Target, C-type lectin domain 4 member E from Scleractinia (possibly a single domain): MTAWRRSLLLPRSVPKLKDDFSSLDEGTHSCYTFTESGKTWTENRNTCKGDGGDLVSMETEEEWQFINDEIQHRSIAYLNEYHIGLEKNGGDWTWINGGPLTISKWQVTHGEPSGDGDVAVMSKDYPPGTQGLFNDLPDYFKRAFICEMPRGT

Starting design, an 85-residue minibinder: MPPAEERLRALEALREVLLARLAAASPDDGLTRMRIPYALEAVEHGIERVEAGEDAFVERAEVDPSGALRLTVRVDGKPFSQTIQ

The two are predicted to dock like this:
């Protein structure tokens, strides 16, 4: 525990390039950071913005699968859930980059979204069997988070 | 709105009920075991908000004949609701 906590509290996670999505031959890619912290969604978003990005937006199944594979390989995540860039505006869930929610990853067998949350998390596996699935939470819940940094700007 | 001490007392009582239910939950009841930690997080946030002089309170805490606990914690006008079997 202690050694792992020191490791997690020092730098943000090593960036992971989004090269698996470059199969579109665009020469484009995003960098992602995976950070364990006990901060609110807004505080985590501000951290990502301070780093030149934002909380991750997953507009495609391929991007979702890349992110899910990465979180499943990490051995430590705060509360086994990560804040992502998905929020409810005017009753509709949208990615904070402006894209519509076109992939359905809600934990529907557990009644998600419940309707009481304003922001979303992505599960590592909490409860068991929910790998990569989304849950809505009040924005004051504190979680780990995933930043996405755009290419070349 | 009730005085802060009464609101704190209700939040703390709900926390105790949730902790007792978590301790009693079957290992096989994954849904109950998942839902209680979320409810506890809302209750603990509510306690912090009342202690800071802000609006938080237990809006609903009812046990139906089946033993299910229905709760709502409202913090700064925002509800968080759960049903705990």

The site consists mostly of target loops, with aromatic and proline surfaces (Y126, P127, P138, Y140, F141) and charged residues (D116, D118, D139, R143), alongside strand residues E81, N135 and L137. The binder meets it with helix 2 and strand 3. All structures and outcomes are computed predictions, untested by experiment.

Each variant changes the reference, the best design so far, which is initially the starting design.

## Variant 1

P37->G and F80->H change a helix 2 proline that grazes target Y126 and a strand 3 ring resting on target P138 and F141. The variant is predicted to engage the target more strongly than the reference, and both changes carry forward. G37 has no steady contact, H80 keeps the same packing, and binder E41 loses a hydrogen bond to the target K142 backbone. These contacts do not explain the gain.

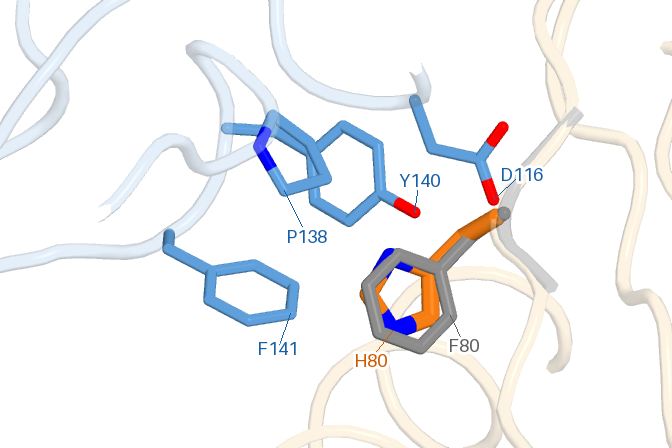
F80->H near target D116, P138, Y140 and F141, with the old side chain gray, the new orange and target residues blue. Each close-up shows one of several predicted models, with close polar atoms joined by dashes; the text goes by what most predictions agree on, which may be fewer bonds.

## Variant 2

Y38->S and E41->R alter helix 2. Y38 hydrogen-bonds to target E81 and N135 and packs against E81, Y126, L137 and F141, while E41 lies against target F141 and forms a salt bridge with R143. The pair is a large predicted loss for binding. No reliable pose emerges. Losing the ring and placing a positive charge beside target R143 could both contribute.

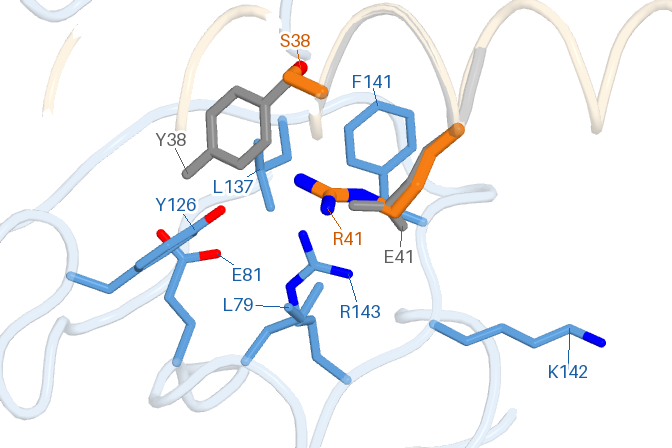
Y38->S and E41->R, overlaid on the earlier pose, near target E81, L137, F141 and R143.

## Variant 3

A42->M lengthens a helix 2 side chain that only brushes target Y140 and F141. With this change, predicted binding comes out stronger, and the variant becomes the reference. M42 packs against target F141, probably covering aromatic surface that alanine hardly reaches. Binder L31 also meets target P127, and binder H80 gains packing and a hydrogen bond with target D118.

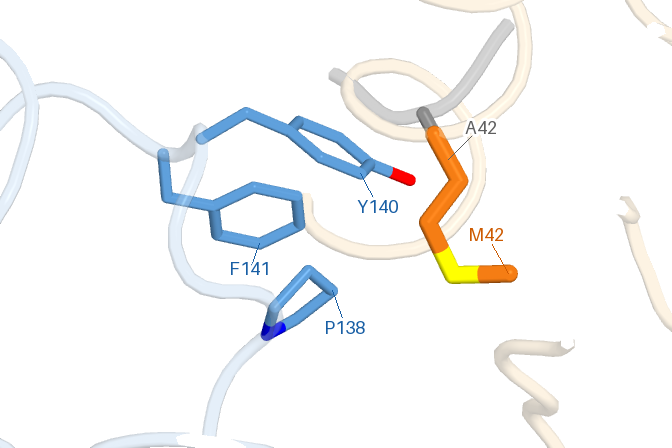
A42->M near target P138, Y140 and F141.

## Variant 4

R35->L replaces a helix 2 arginine that packs against target H110 and hydrogen-bonds to its backbone, while E41->D shortens the partner of target F141 and R143. The variant is predicted to engage far less strongly than the reference. The pose shifts, with L35 making no steady contact and D41 keeping both partners. The shorter acid may pull the helix out of position, but the two effects cannot be separated.

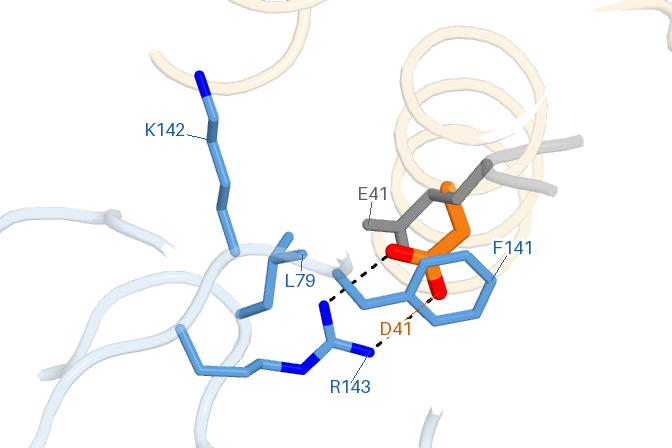
E41->D near target L79, F141, K142 and R143.

## Variant 5

M34->I changes the helix 2 residue lying against target Y126 and P127. The predicted result is a large loss for binding. I34 keeps both contacts, but binder L31 leaves target P127, and the hydrogen bonds from binder R35 and Y38 to target H110 and E81 disappear. Branching near the backbone may displace the helix. New contacts from binder E48 to target K142 and binder H80 to target Y140 do not compensate.

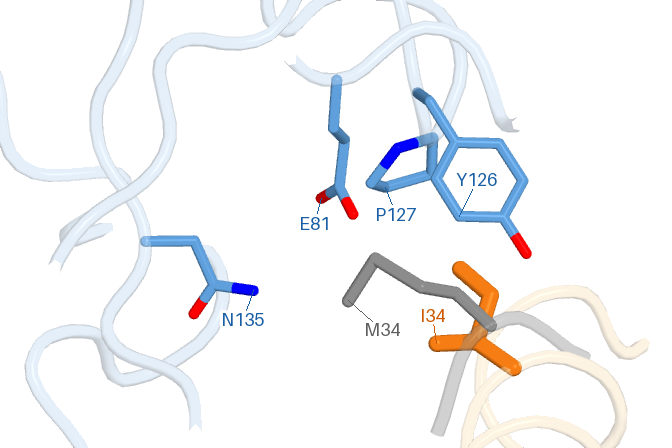
M34->I near target E81, Y126, P127 and N135.

## Variant 6

Y38->T replaces the ring that hydrogen-bonds to target E81 and N135 and packs against E81, L137 and F141. With threonine, modelled binding comes out far weaker than for the reference. The binder has no dependable placement. Threonine retains a hydroxyl but is probably too short to reach the polar partners or fill the space.

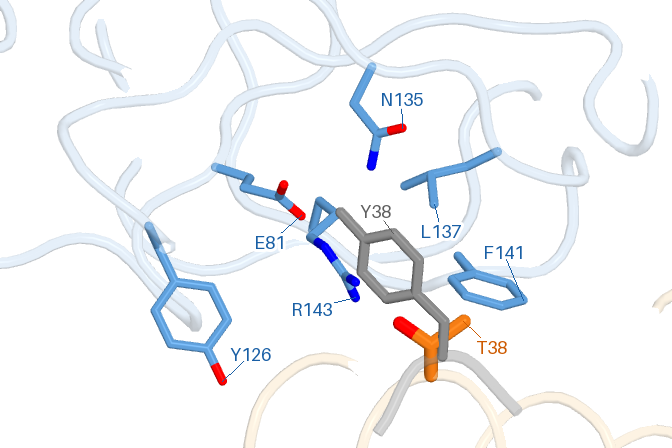
Y38->T near target E81, N135, L137 and F141.

## Variant 7

S81->R changes a strand 3 serine that hydrogen-bonds to target D116 through both backbone and side chain. The variant is predicted to engage less strongly than the reference. Despite its complementary charge, R81 hardly meets D116. Binder M42, K78 and H80 lose links to target F141, D139 and D118, respectively, suggesting that the bulky side chain unseats the strand.

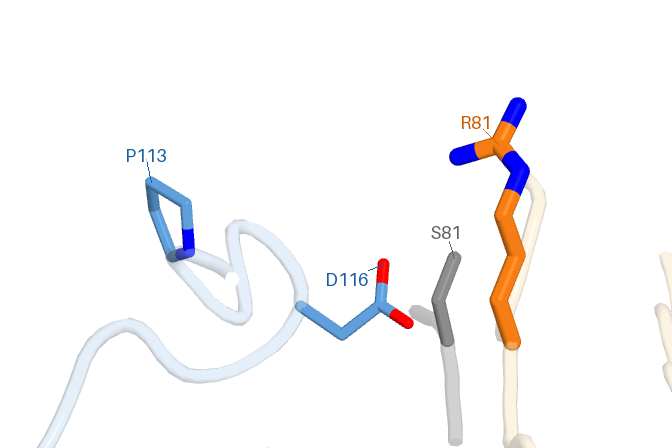
S81->R near target P113 and D116.

## Variant 8

Y38->F removes only the hydroxyl from the ring contacting target E81, N135, L137 and F141. This is a large predicted loss for binding. F38 still packs against L137 and F141 but makes neither hydrogen bond, suggesting that the hydroxyl anchors the helix. Binder H80 gains contact with target Y140, while binder L31, K78 and H80 lose links to target P127, D139 and D118.

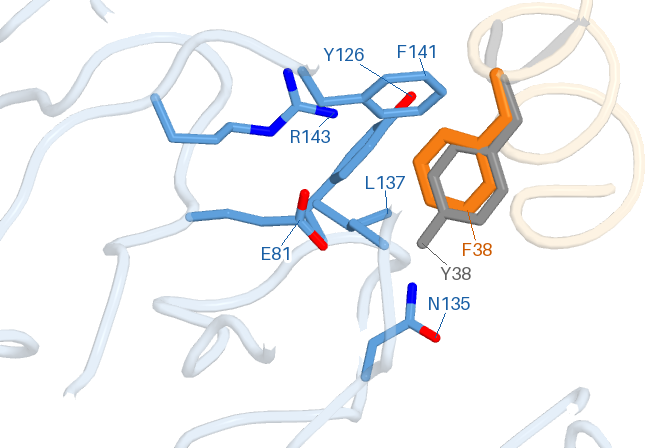
Y38->F, with the old binder overlaid on the new pose, near target E81, N135, L137 and F141.

## Variant 9

P79->F replaces a strand 3 proline that only grazes target D116. With phenylalanine, computed binding comes out weaker than for the reference. F79 is equally peripheral, and although binder V75 gains contact with target Y140, binder K78 and H80 lose their links to target D139 and D118, respectively. Proline may hold these two neighbors in position.

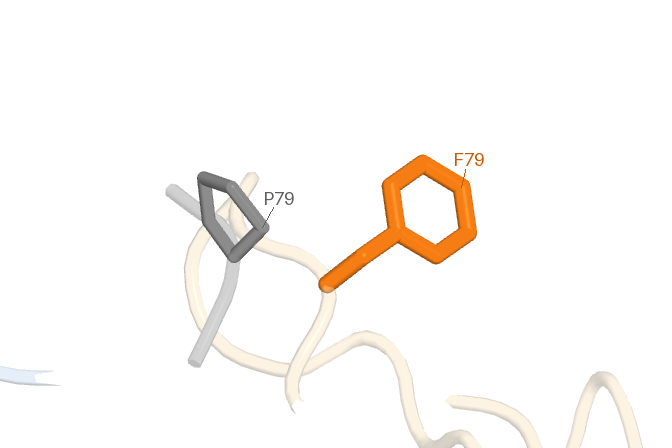
P79->F, with no target residue close enough to show.

## Variant 10

E41->H replaces the acid that lies against target F141 and pairs with R143. The variant is predicted to engage far less strongly than the reference. No pose is well defined. A shorter, mostly neutral histidine presumably cannot replace glutamate's reach and charge.

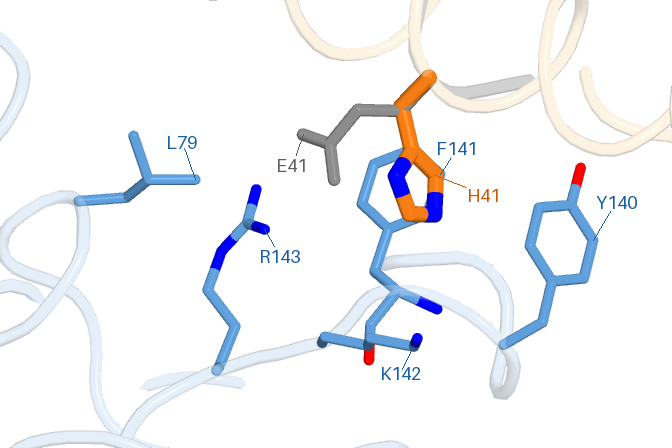
E41->H, overlaid on the earlier pose, near target F141, K142 and R143.

## Variant 11

F57->S changes a strand 1 residue with no steady target contact. The change is a predicted gain for binding and carries forward. S57 also stays off the interface, while binder H80 loses packing on target D118 and binder S81 loses its side-chain bond to target D116. The contacts leave the gain unexplained, though an effect on the binder's fold is possible.

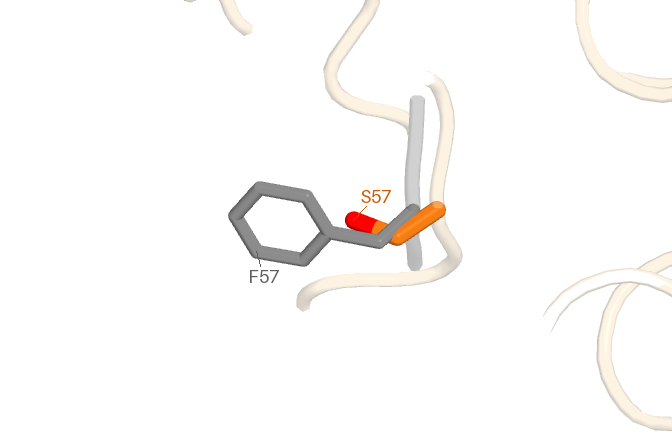
F57->S, with no target residue close enough to show.

## Variant 12

R35->K keeps the charge of the residue that hydrogen-bonds to the target H110 backbone. With lysine, predicted binding comes out about equal, and the reference stands. K35 has no steady contact, so this hydrogen bond appears dispensable, and its loss alone is unlikely to explain variant 4.

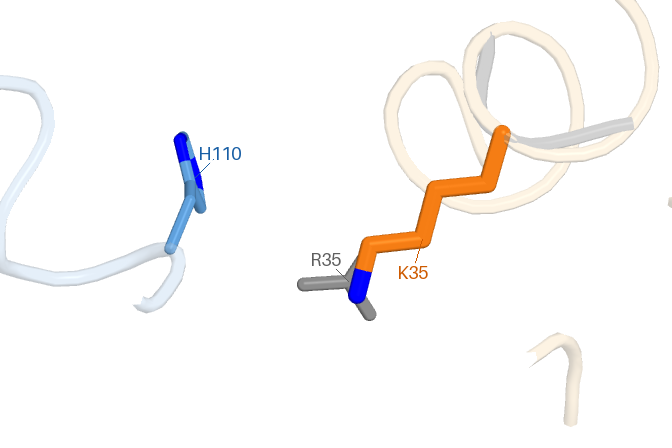
R35->K near target H110.

## Variant 13

H80->F and S81->A alter strand 3. H80 packs against target D116 and P138 and hydrogen-bonds to D118 and the D116 backbone, while the S81 backbone also bonds to D116. The variant is predicted to engage far less strongly than the reference. The packing and the backbone bond at position 81 persist, but both histidine bonds vanish, as does the bridge from binder K78 to target D139. Lost polar contacts are a plausible cause, though neither change is isolated here.

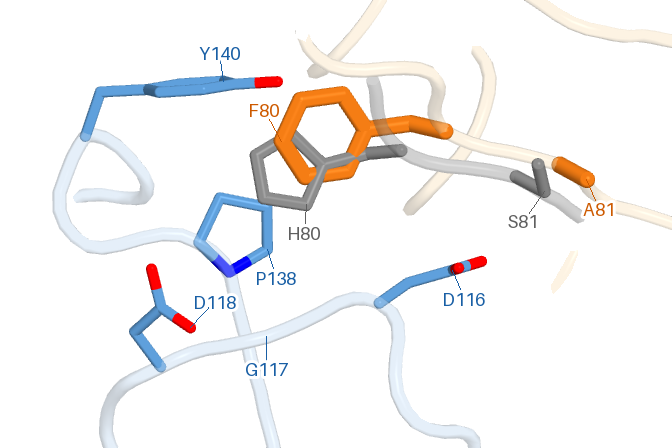
H80->F and S81->A near target D116, D118 and P138.

## Variant 14

M34->K and E41->N change the residues contacting target Y126 and P127, and target F141 and R143, respectively. Together they are a large predicted loss for binding. The binder finds no reliable pose. A charge on a nonpolar patch and the removal of the salt-bridging acid may each be responsible.

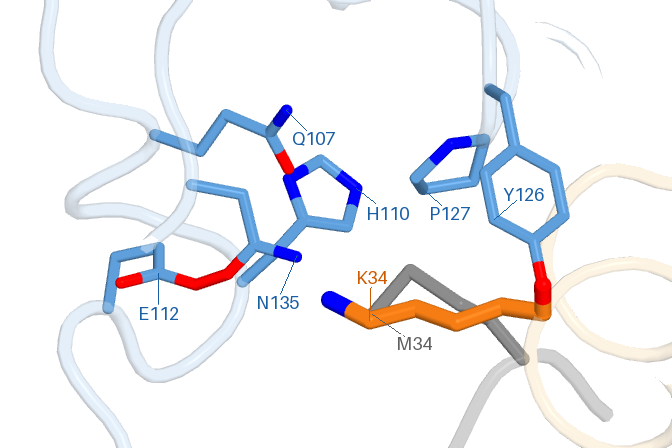
M34->K near target H110, Y126 and P127.

## Variant 15

E41->R and M42->Q replace two residues resting on target F141, the first also paired with R143. With both changes, modelled binding comes out far weaker than for the reference. The placement is uncertain. Repulsion from target R143 would fit both this and variant 2, although a polar glutamine against F141 may also matter.

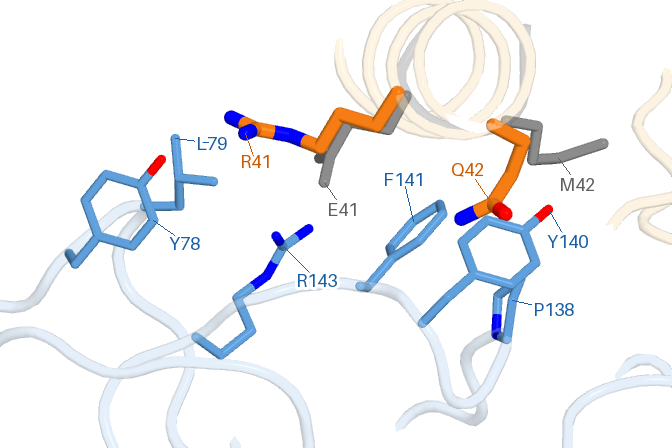
E41->R and M42->Q, overlaid on the earlier pose, near target Y140, F141 and R143.

## Variant 16

S81->T adds a methyl group to the residue whose backbone bonds to target D116. The variant is predicted to engage about as strongly as the reference, which is retained. T81 keeps that bond and adds one from its side chain. A small residue seems to fit here, with little benefit from the extra bond.

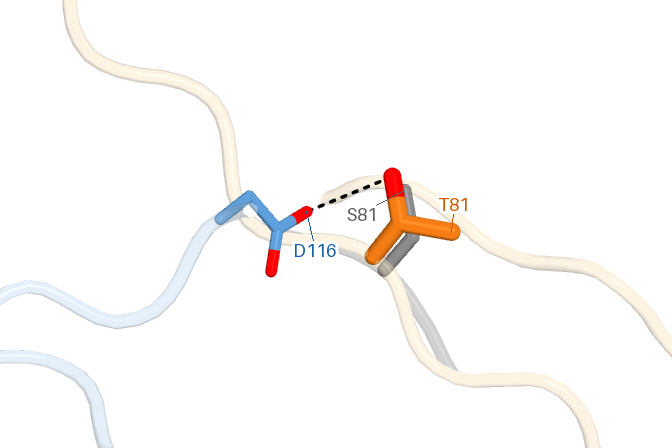
S81->T near target D116.

## Variant 17

Y38->L puts an aliphatic side chain in place of the ring contacting target E81, N135, L137 and F141. The change is a large predicted loss for binding. No trustworthy pose results. As with phenylalanine, nonpolar bulk appears insufficient without a hydroxyl that reaches E81 and N135.

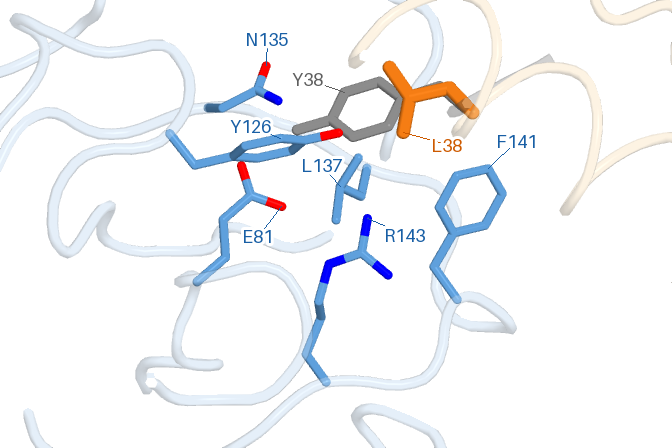
Y38->L near target E81, N135, L137 and F141.

## Variant 18

H80->F alone restores the starting residue where histidine hydrogen-bonds to target D116 and D118 and packs against D116 and P138. With this change, predicted binding comes out far weaker than for the reference. F80 packs against target D116, P138 and F141 but forms neither hydrogen bond, and binder K78 again loses target D139. This change is enough to account for variant 13 and suggests that histidine contributed in variant 1.

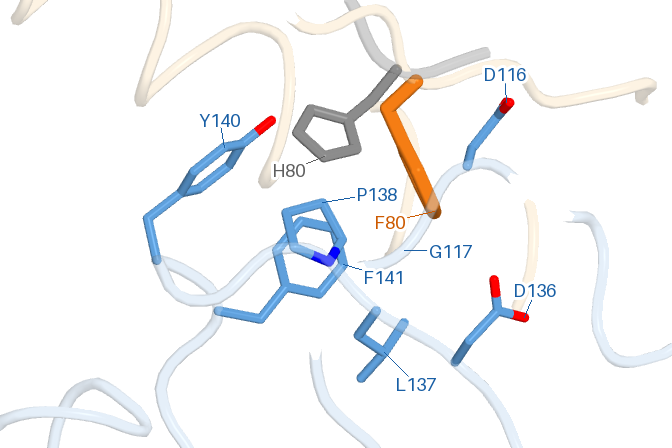
H80->F near target D116, P138 and F141.

## Final design and site preferences

The best design is variant 11, carrying P37->G, A42->M, F57->S and F80->H. It has a confidently modelled interface and is predicted to bind far better than the starting design.

Final sequence: MPPAEERLRALEALREVLLARLAAASPDDGLTRMRIGYALEMVEHGIERVEAGEDASVERAEVDPSGALRLTVRVDGKPHSQTIQ

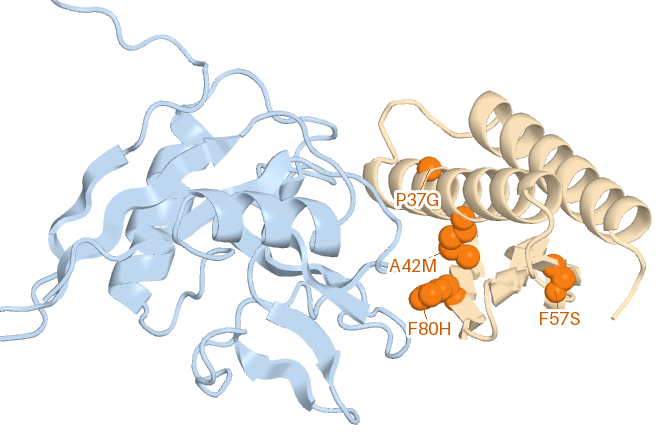
The final complex, with the target pale blue, the binder pale orange and side chains that differ from the start as orange spheres.

On binder helix 2, the predictions favor tyrosine at 38, its ring against target L137 and F141 and its hydroxyl reaching E81 and N135. They favor glutamate at 41 opposite target R143, methionine at 42 against target F141, and flexible, unbranched methionine at 34 against target Y126 and P127. Binder position 35 accepts arginine or lysine.

On strand 3, they favor histidine at 80, which both packs and hydrogen-bonds near target D116 and D118, with proline at 79 and serine or threonine at 81. Binder K78, bridging target D118 and D139, and binder H45, against target Y140, also contribute contacts but are never varied. The predictions argue against small or purely nonpolar residues at 38, loss of the acid at 41, branching at 34, phenylalanine at 79 or 80, and a bulky arginine at 81.